User: Which surface of this Streptomyces cellulose-binding protein does the 65-residue minibinder cover?

Target: MSADTYRSYTPSERRQRARAVFGGVRQAVADAETKRYEKTIDRIDAAAEERGARELASMRRQLDTSRDAVAAAKTALRTADRSGRDAAKRSLRTAEDSLRRTERAARKLGL

Starting binder: MSEERREFPRKPLIALMAFLAYLRGEGKDDRDRFDLLVDFLRETFPEITAESAEAIVRIVLRAAR

In silico complex, binder last:
């Protein structure tokens, strides 16, 4: 069904989730109830999924902003006179470096 | 083979996670994975009841998502 969901866990959530997994398995081995542990895992996963969606949306906005900055810097370089040309070149390189960093971060999130 | 291990769930959990990774590589869906993992667990550790095996597999599938 919905298989490819990005989940962003905090360190505390990772620890709590691991404890719930092992606790649930221990309960199952003892023929005891496991629903509380299953619910804990589901709650943590839902929170991580919601956080992941916010991170993806933020990354998309960062990509758009970085791409716009490069386009603006290219235009500024094309229209610069002699006295402004070196500053425009530096601004373009800075914008391009920022875009490359943002693209690298986006690839880590599957974008 | 070291089958005298008393510390369930360590060995069965590792075995289940390895088999799940294999099944995902084969393109099995979650419906088929559940049944195959339960059968695998019960064949490997025959003392496990059906109810316990199913509960363990439910938790393993959650852990792996």
């Amino acid at each position: 069904m919905s298989a490819d969901t990005y989940r962003s866990y905090t360190p505390s959530e990772r620890r709590q989730r691991a404890r719930a997994v092992f606790g649930g398995v221990r309960q199952a081995v003892a023929d005891a109830e496991t629903k509380r542990y299953e619910k804990t895992i589901d709650r943590i996963d839902a929170a991580a999924e919601e956080r992941g969606a916010r991170e993806l949306a933020s990354m998309r906005r960062q990509l758009d902003t970085s791409r716009d900055a490069v386009a603006a810097a290219k235009t500024a370089l094309r229209t610069a006179d002699r006295s402004g040309r070196d500053a425009a070149k530096r601004s373009l390189r800075t914008a391009e470096d920022s875009l490359r960093r943002t693209e690298r971060a986006a690839r880590k999130l599957g974008l | 083979m070291s089958e005298e291990r008393r510390e369930f769930p360590r060995k069965p959990l590792i075995a289940l996670m390895a088999f799940l990774a294999y099944l995902r590589g084969e393109g099995k869906d979650d419906r088929d994975r559940f049944d195959l993992l339960v059968d695998f667990l019960r064949e490997t550790f025959p003392e496990i009841t059906a109810e316990s095996a199913e509960a363990i597999v439910r938790i393993v599938l959650r852990a792996a998502r």

Model: A mostly helical stretch: a hydrophobic patch of target Val21, Phe22, Val25, Ala28 and Val29, flanked by Arg17, Asp31 and the acidic Glu38, Asp42 and Asp45. Every structure and binding outcome here is computed, not measured. Edited residues are the binder's, and their contact partners are the target's. Each candidate is compared with the template, the best design so far.

User: In the first helix, Phe8 rests on Val29 and Arg10 has no regular partner. What do p.Phe8Leu and p.Arg10Met do?

Model: The calculation favors them, making this the template. Leu8 only grazes Val29, but Met10 reaches Phe22 and binder Ile56 gains Val25. Extra hydrophobic contact may explain it, though neither edit is isolated.

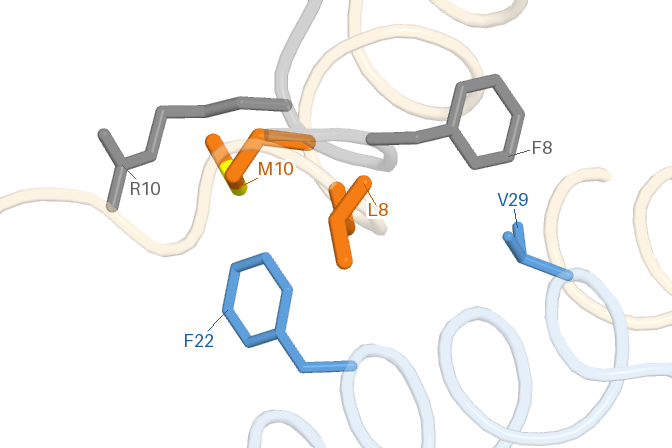
Edits p.Arg10Met and p.Phe8Leu near Phe22 and Val29, with old side chains gray, new ones orange and target residues blue. Here and below, any dashes link polar atoms that lie close in one sampled model; a bond that most other predictions lack is treated as absent in the text.

User: Loop residue Thr49 and third-helix Ser52 hydrogen-bond to Asp31, Ser52 also to Ala28's backbone. What about p.Thr49Ser with p.Ser52Met?

Model: The candidate is strongly disfavored by the calculation, with no reliable placement. Methionine lacks serine's hydroxyl and may crowd the site.

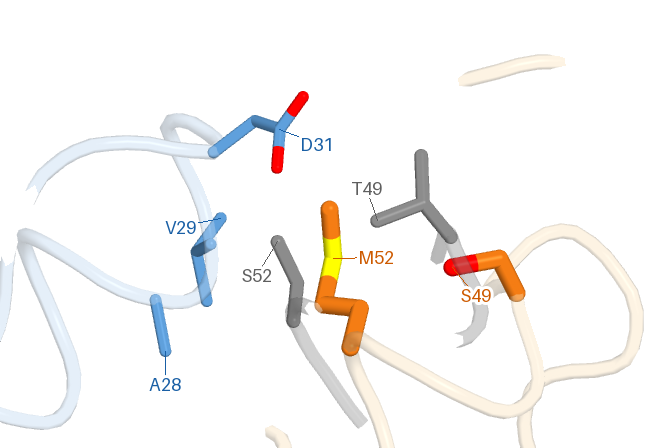
Edits p.Ser52Met and p.Thr49Ser near Ala28, Val29 and Asp31.

User: First-helix Pro9 touches Val25 and Arg26, while Pro12 skims Val29. And p.Pro9Ala with p.Pro12Ala?

Model: The modelled interaction gets stronger, and both carry forward. Ala9 adds Phe22, Ala12 sits clear, and binder Arg5 and Arg6 gain Ala30 and Phe22 respectively. Replacing prolines plausibly makes the helix more regular.

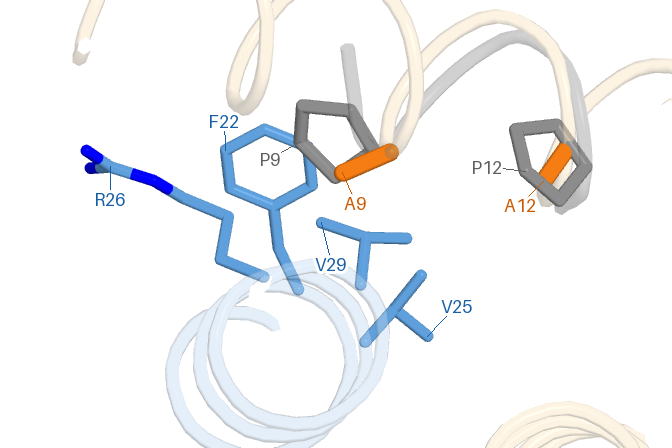
Edits p.Pro9Ala and p.Pro12Ala near Phe22, Val25, Arg26 and Val29.

User: Thr49 bonds to Asp31; in the third helix, Ile56 covers Val25 and Ala28, and Arg58 salt-bridges Glu38. How about p.Thr49Asp, p.Ile56Phe and p.Arg58Tyr?

Model: They are computed to be very unfavorable, leaving the pose uncertain. Charge repulsion at Asp31, a bulky ring and removal of the salt bridge could each contribute.

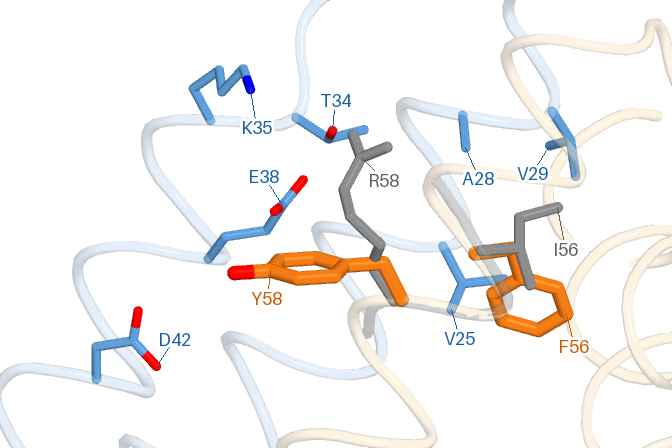
Edits p.Ile56Phe and p.Arg58Tyr laid onto the earlier pose near Val25, Ala28 and Glu38.

User: Ser2, near the N-terminus, brushes Arg26, and Met10 meets Phe22. What follows from p.Ser2Asp and p.Met10Tyr?

Model: Predicted binding is about unchanged, so the template stays. Asp2 finds no partner, while Tyr10 keeps Phe22, apparently substituting adequately.

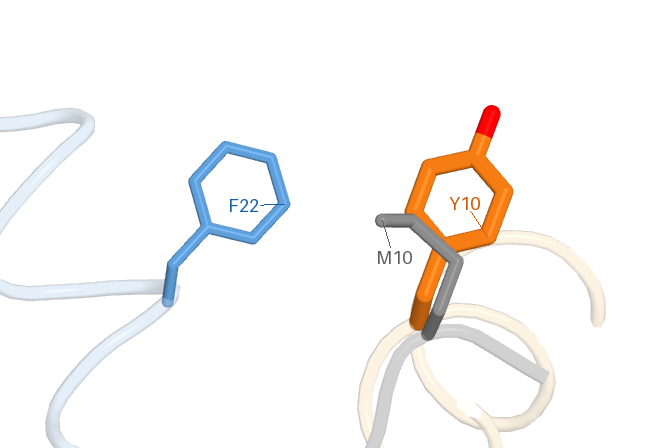
Edit p.Met10Tyr beside Phe22.

User: Arg58 pairs with Glu38. Ala63, ending the third helix, touches Val21 and bonds to Arg17 through its backbone. And p.Arg58Gln with p.Ala63Asn?

Model: This candidate is predicted to bind far more weakly. Gln58 loses Glu38, and Asn63 trades its partners for a hydrogen bond to Asp45, probably poor compensation.

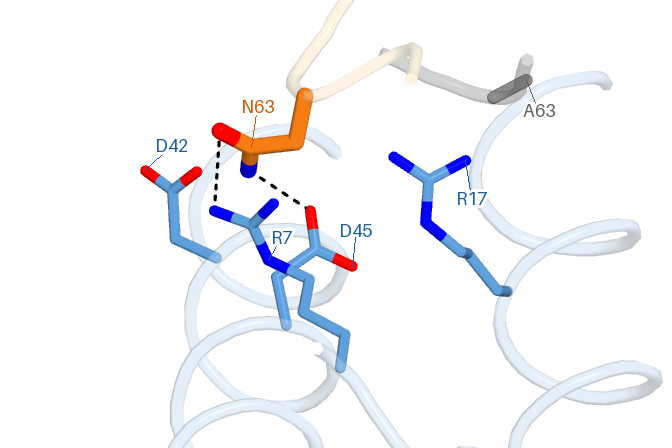
Edit p.Ala63Asn near Arg17 and Asp45, with the old binder laid onto the new pose.

User: First-helix Leu13 contacts Val21, and terminal Arg65 salt-bridges Asp42 and Asp45. What about p.Leu13Met and p.Arg65Tyr?

Model: The modelled interaction gets much weaker. Met13 shifts to Phe22 and Val25, Tyr65 only brushes Arg7 and Arg17, and binder Ala63 loses its Arg17 bond. Losing the charge pairing likely matters.

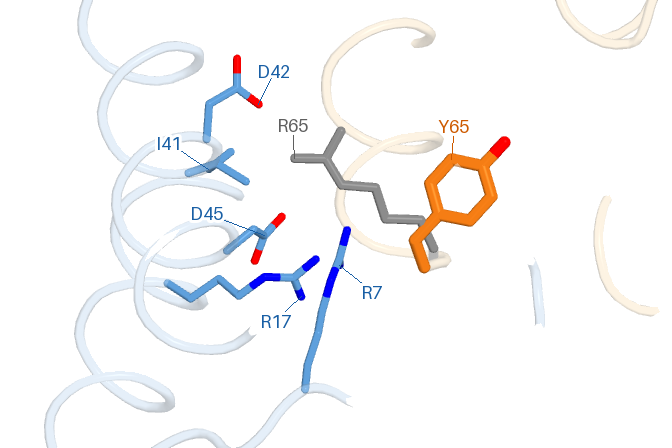
Edit p.Arg65Tyr near Arg7, Arg17, Asp42 and Asp45.

User: First-helix Arg5 lies against Val29 and Ala30. Third-helix Arg62 salt-bridges Glu38 and Asp42, touches Ile41 and bonds to Arg17 through its backbone. How do p.Arg5Gln and p.Arg62Lys fare?

Model: The calculation is essentially indifferent, and neither is kept. Gln5 retains its contacts; Lys62 gives up only the Glu38 bridge and some packing against Asp42. Keeping a positive charge seems sufficient.

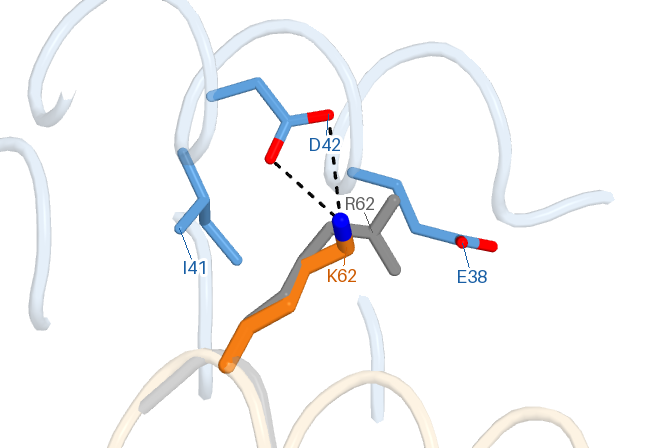
Edit p.Arg62Lys near Glu38, Ile41 and Asp42.

User: Take p.Arg5Glu, at that Val29 and Ala30 contact, with p.Ile14Glu and p.Leu23Phe, at first-helix positions off the interface.

Model: Again, predicted binding hardly moves, and the template stands. Glu5 keeps both partners, suggesting charge matters little there; Glu14 and Phe23 stay clear of the target.

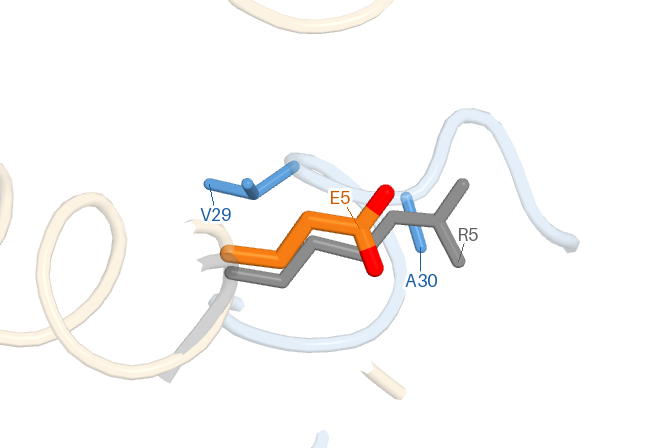
Edit p.Arg5Glu near Val29 and Ala30.

User: Leu8 sits against Val29, and Arg58 pairs with Glu38. What of p.Leu8Thr and p.Arg58His?

Model: The calculation disfavors them. Thr8 still meets Val29, but His58, shorter and mostly neutral, loses Glu38, the likelier cause.

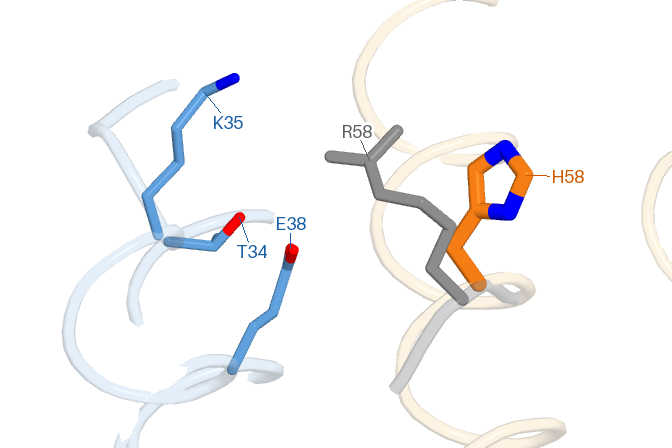
Edit p.Arg58His near Thr34, Lys35 and Glu38.

User: Returning to Ser2 by Arg26 and Met10 on Phe22, what about p.Ser2Asn and p.Met10Ala?

Model: The modelled interaction stays about level, so neither carries forward. Asn2 is unengaged, and even Ala10 touches Phe22, so a long side chain appears unnecessary there.

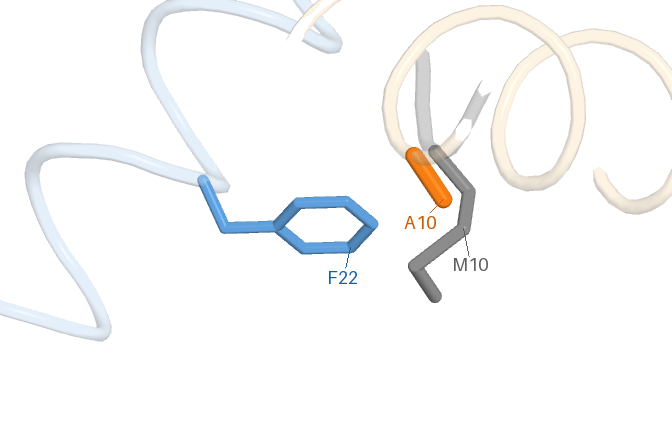
Edit p.Met10Ala beside Phe22.

User: Leu13 and Ala63 both touch Val21, and Ala63 bonds to Arg17. And p.Leu13Phe with p.Ala63Pro?

Model: They are computed to be highly unfavorable. Phe13 spans Val21, Phe22 and Val25, but Pro63 loses Val21 and the Arg17 bond, while binder Arg6 and Ala9 lose Phe22. Proline may distort the helix end, or the ring may displace neighbors.

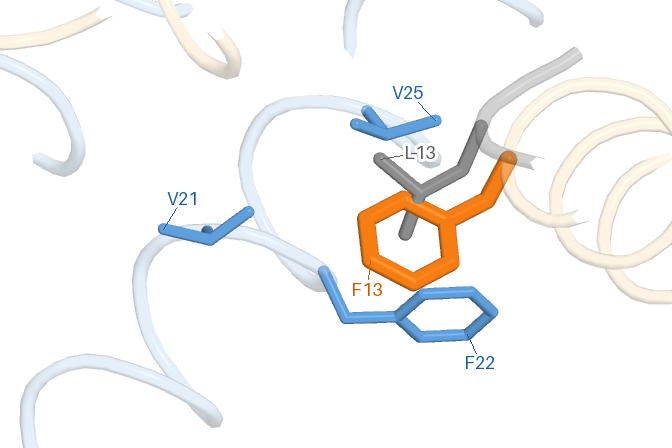
Edit p.Leu13Phe near Val21, Phe22 and Val25.

User: Arg5 contacts Val29 and Ala30; third-helix Ile59 covers Val21, Gly24 and Thr34. What do p.Arg5Pro and p.Ile59Val give?

Model: Weaker predicted binding. Pro5 just skims Val29. Val59 keeps its partners and adds Glu38, but binder Arg58 loses its salt bridge and Arg62 its Arg17 bond. The smaller side chain may shift that helix.

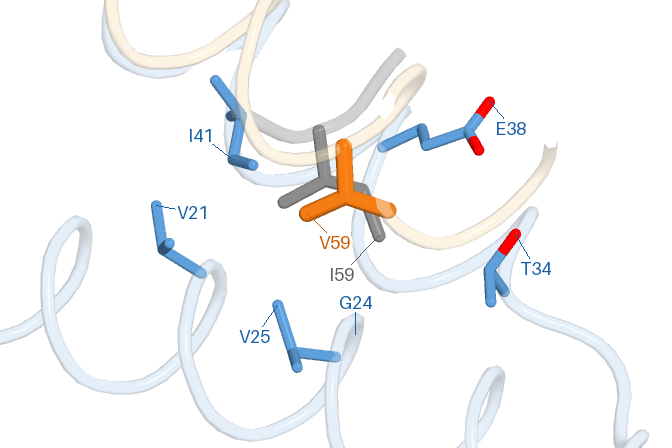
Edit p.Ile59Val near Val21, Gly24, Thr34 and Glu38.

User: With Arg58 on Glu38 and Ala63 on Arg17 and Val21, how about p.Arg58His plus p.Ala63Phe?

Model: The modelled interaction gets far weaker. His58 again loses Glu38, while Phe63 keeps both partners. The drop exceeds that of the earlier His58 candidate, hinting that bulk at 63 costs something the contacts don't reveal.

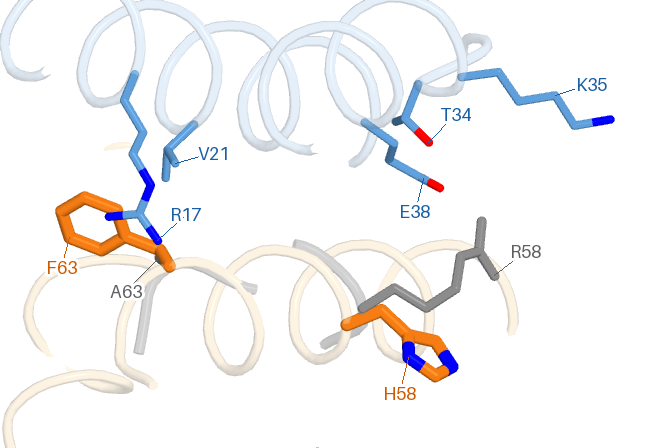
Edits p.Ala63Phe and p.Arg58His near Arg17, Val21 and Glu38.

User: Second-helix Asp39 is off the interface, and Arg62 bridges Glu38 and Asp42. And p.Asp39Glu with p.Arg62Lys?

Model: The prediction is much the same, leaving the template in place. Glu39 stays unengaged and Lys62 again keeps the Asp42 bridge, so lysine looks acceptable.

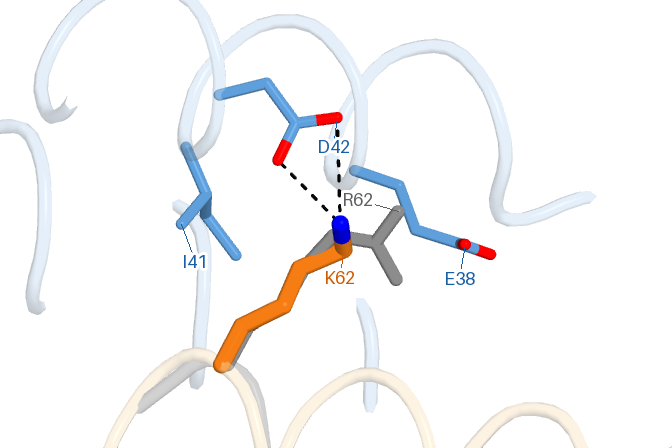
Edit p.Arg62Lys beside Glu38, Ile41 and Asp42.

User: Arg5 meets Val29 and Ala30, first-helix Leu16 has no partner, and Ile56 covers Val25 and Ala28. What about p.Arg5Gln, p.Leu16Gly and p.Ile56Leu?

Model: This candidate is predicted to bind more tightly and becomes the template. Gln5 keeps only Val29, Gly16 stays clear, and Leu56 adds Val29. Binder Leu13 gains Phe22 as Arg6 and Ala9 lose it. Leucine may fit the patch better, though the edit isn't isolated.

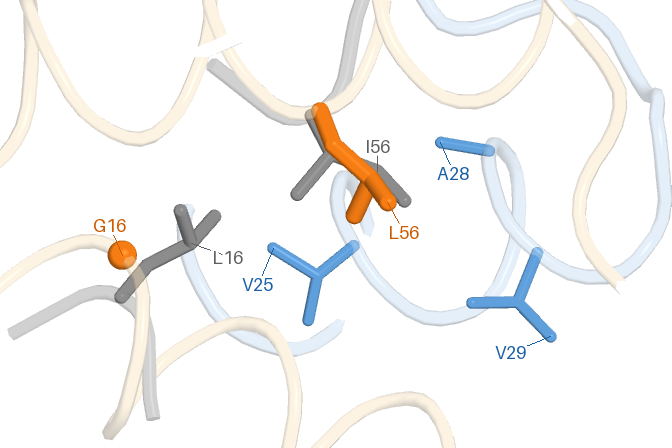
Edits p.Ile56Leu and p.Leu16Gly with target Val25, Ala28 and Val29.

User: Ala9 now touches Val25, Arg26 and Val29, Ser52 bonds to Ala28, and Arg58 pairs with Glu38. And p.Ala9Leu, p.Ser52Ala and p.Arg58Glu?

Model: The calculation heavily disfavors them and finds no dependable pose. Leu9 may crowd the patch, Ala52 lacks the hydroxyl, and Glu58 would face a like charge.

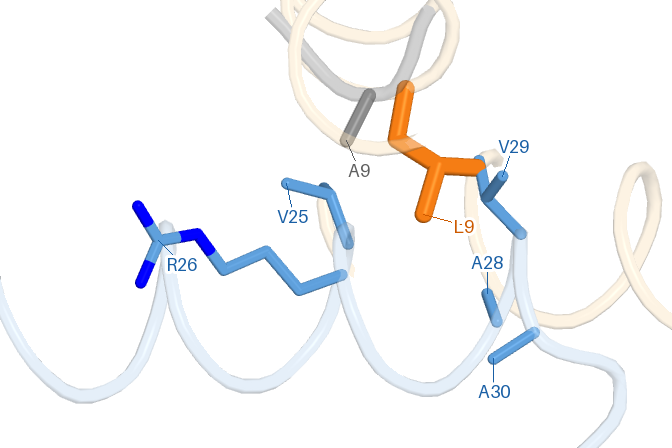
Edit p.Ala9Leu laid onto the earlier pose near Val25, Arg26 and Val29.

User: Ala63 contacts Val21 and Arg17, while Arg65 touches Arg7 and bridges Asp42 and Asp45. What about p.Ala63Gly with p.Arg65Tyr?

Model: The pair is computed to be unfavorable. Gly63 keeps the Arg17 bond but loses Val21; Tyr65 keeps Arg7 but loses the salt bridges. Both losses plausibly count.

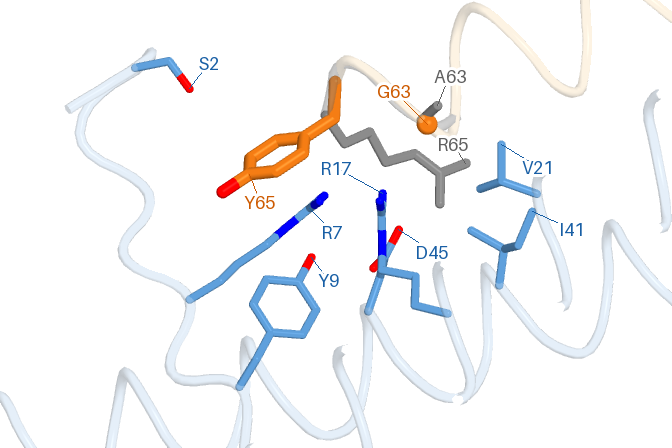
Edits p.Arg65Tyr and p.Ala63Gly near Arg7, Arg17, Val21 and Asp45.

User: Leu13 covers Val21, Phe22 and Val25, while Ser52 and third-helix Ala55 meet Ala28. How do p.Leu13Phe, p.Ser52Glu and p.Ala55Glu fare?

Model: Predicted binding is far weaker, with no trustworthy placement. Glutamates likely fit poorly against Ala28 and near Asp31, and Phe13 may be too large.

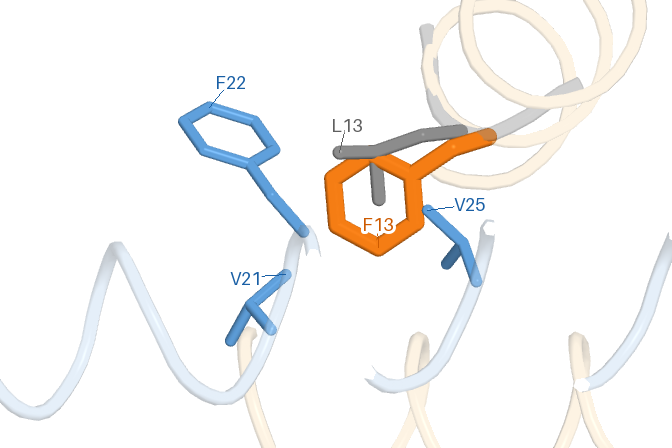
Edit p.Leu13Phe laid onto the earlier pose near Val21, Phe22 and Val25.

User: Which design comes out best overall?

Model: The one carrying p.Arg5Gln, p.Phe8Leu, p.Pro9Ala, p.Arg10Met, p.Pro12Ala, p.Leu16Gly and p.Ile56Leu. It is predicted to bind far more tightly than the start, with a confidently modelled interface.

Final binder: MSEEQRELAMKALIAGMAFLAYLRGEGKDDRDRFDLLVDFLRETFPEITAESAEALVRIVLRAAR

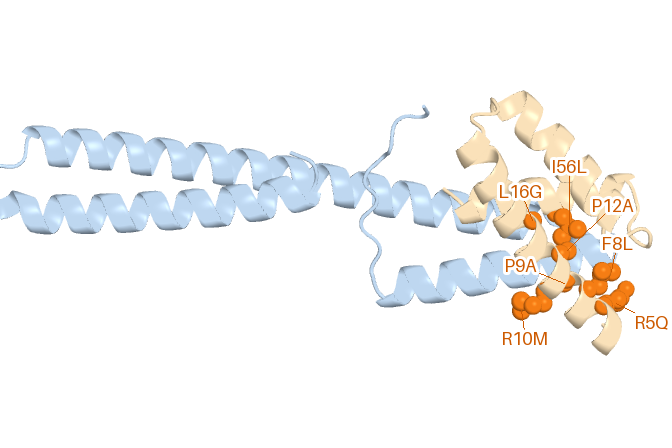
The final complex, target pale blue and binder pale orange, with side chains that differ from the start as orange spheres.

User: So what does this target want from a binder?

Model: The predictions favor small or medium nonpolar side chains over its hydrophobic patch: binder Ala9, Leu13, Ala55, Leu56, Ile59 and Ala63. They favor Ser52's hydroxyl at target Ala28, and positive charges facing target Glu38, Asp42 and Asp45: arginine at 58 and 65, arginine or lysine at 62. Binder positions 2, 5 and 10 tolerate variety. Since edits come in groups, the cautions are inferences: avoid prolines in the contacting helices, aromatic bulk at 13, 56 or 63, replacing Ser52, and removing the charge at 58 or 65.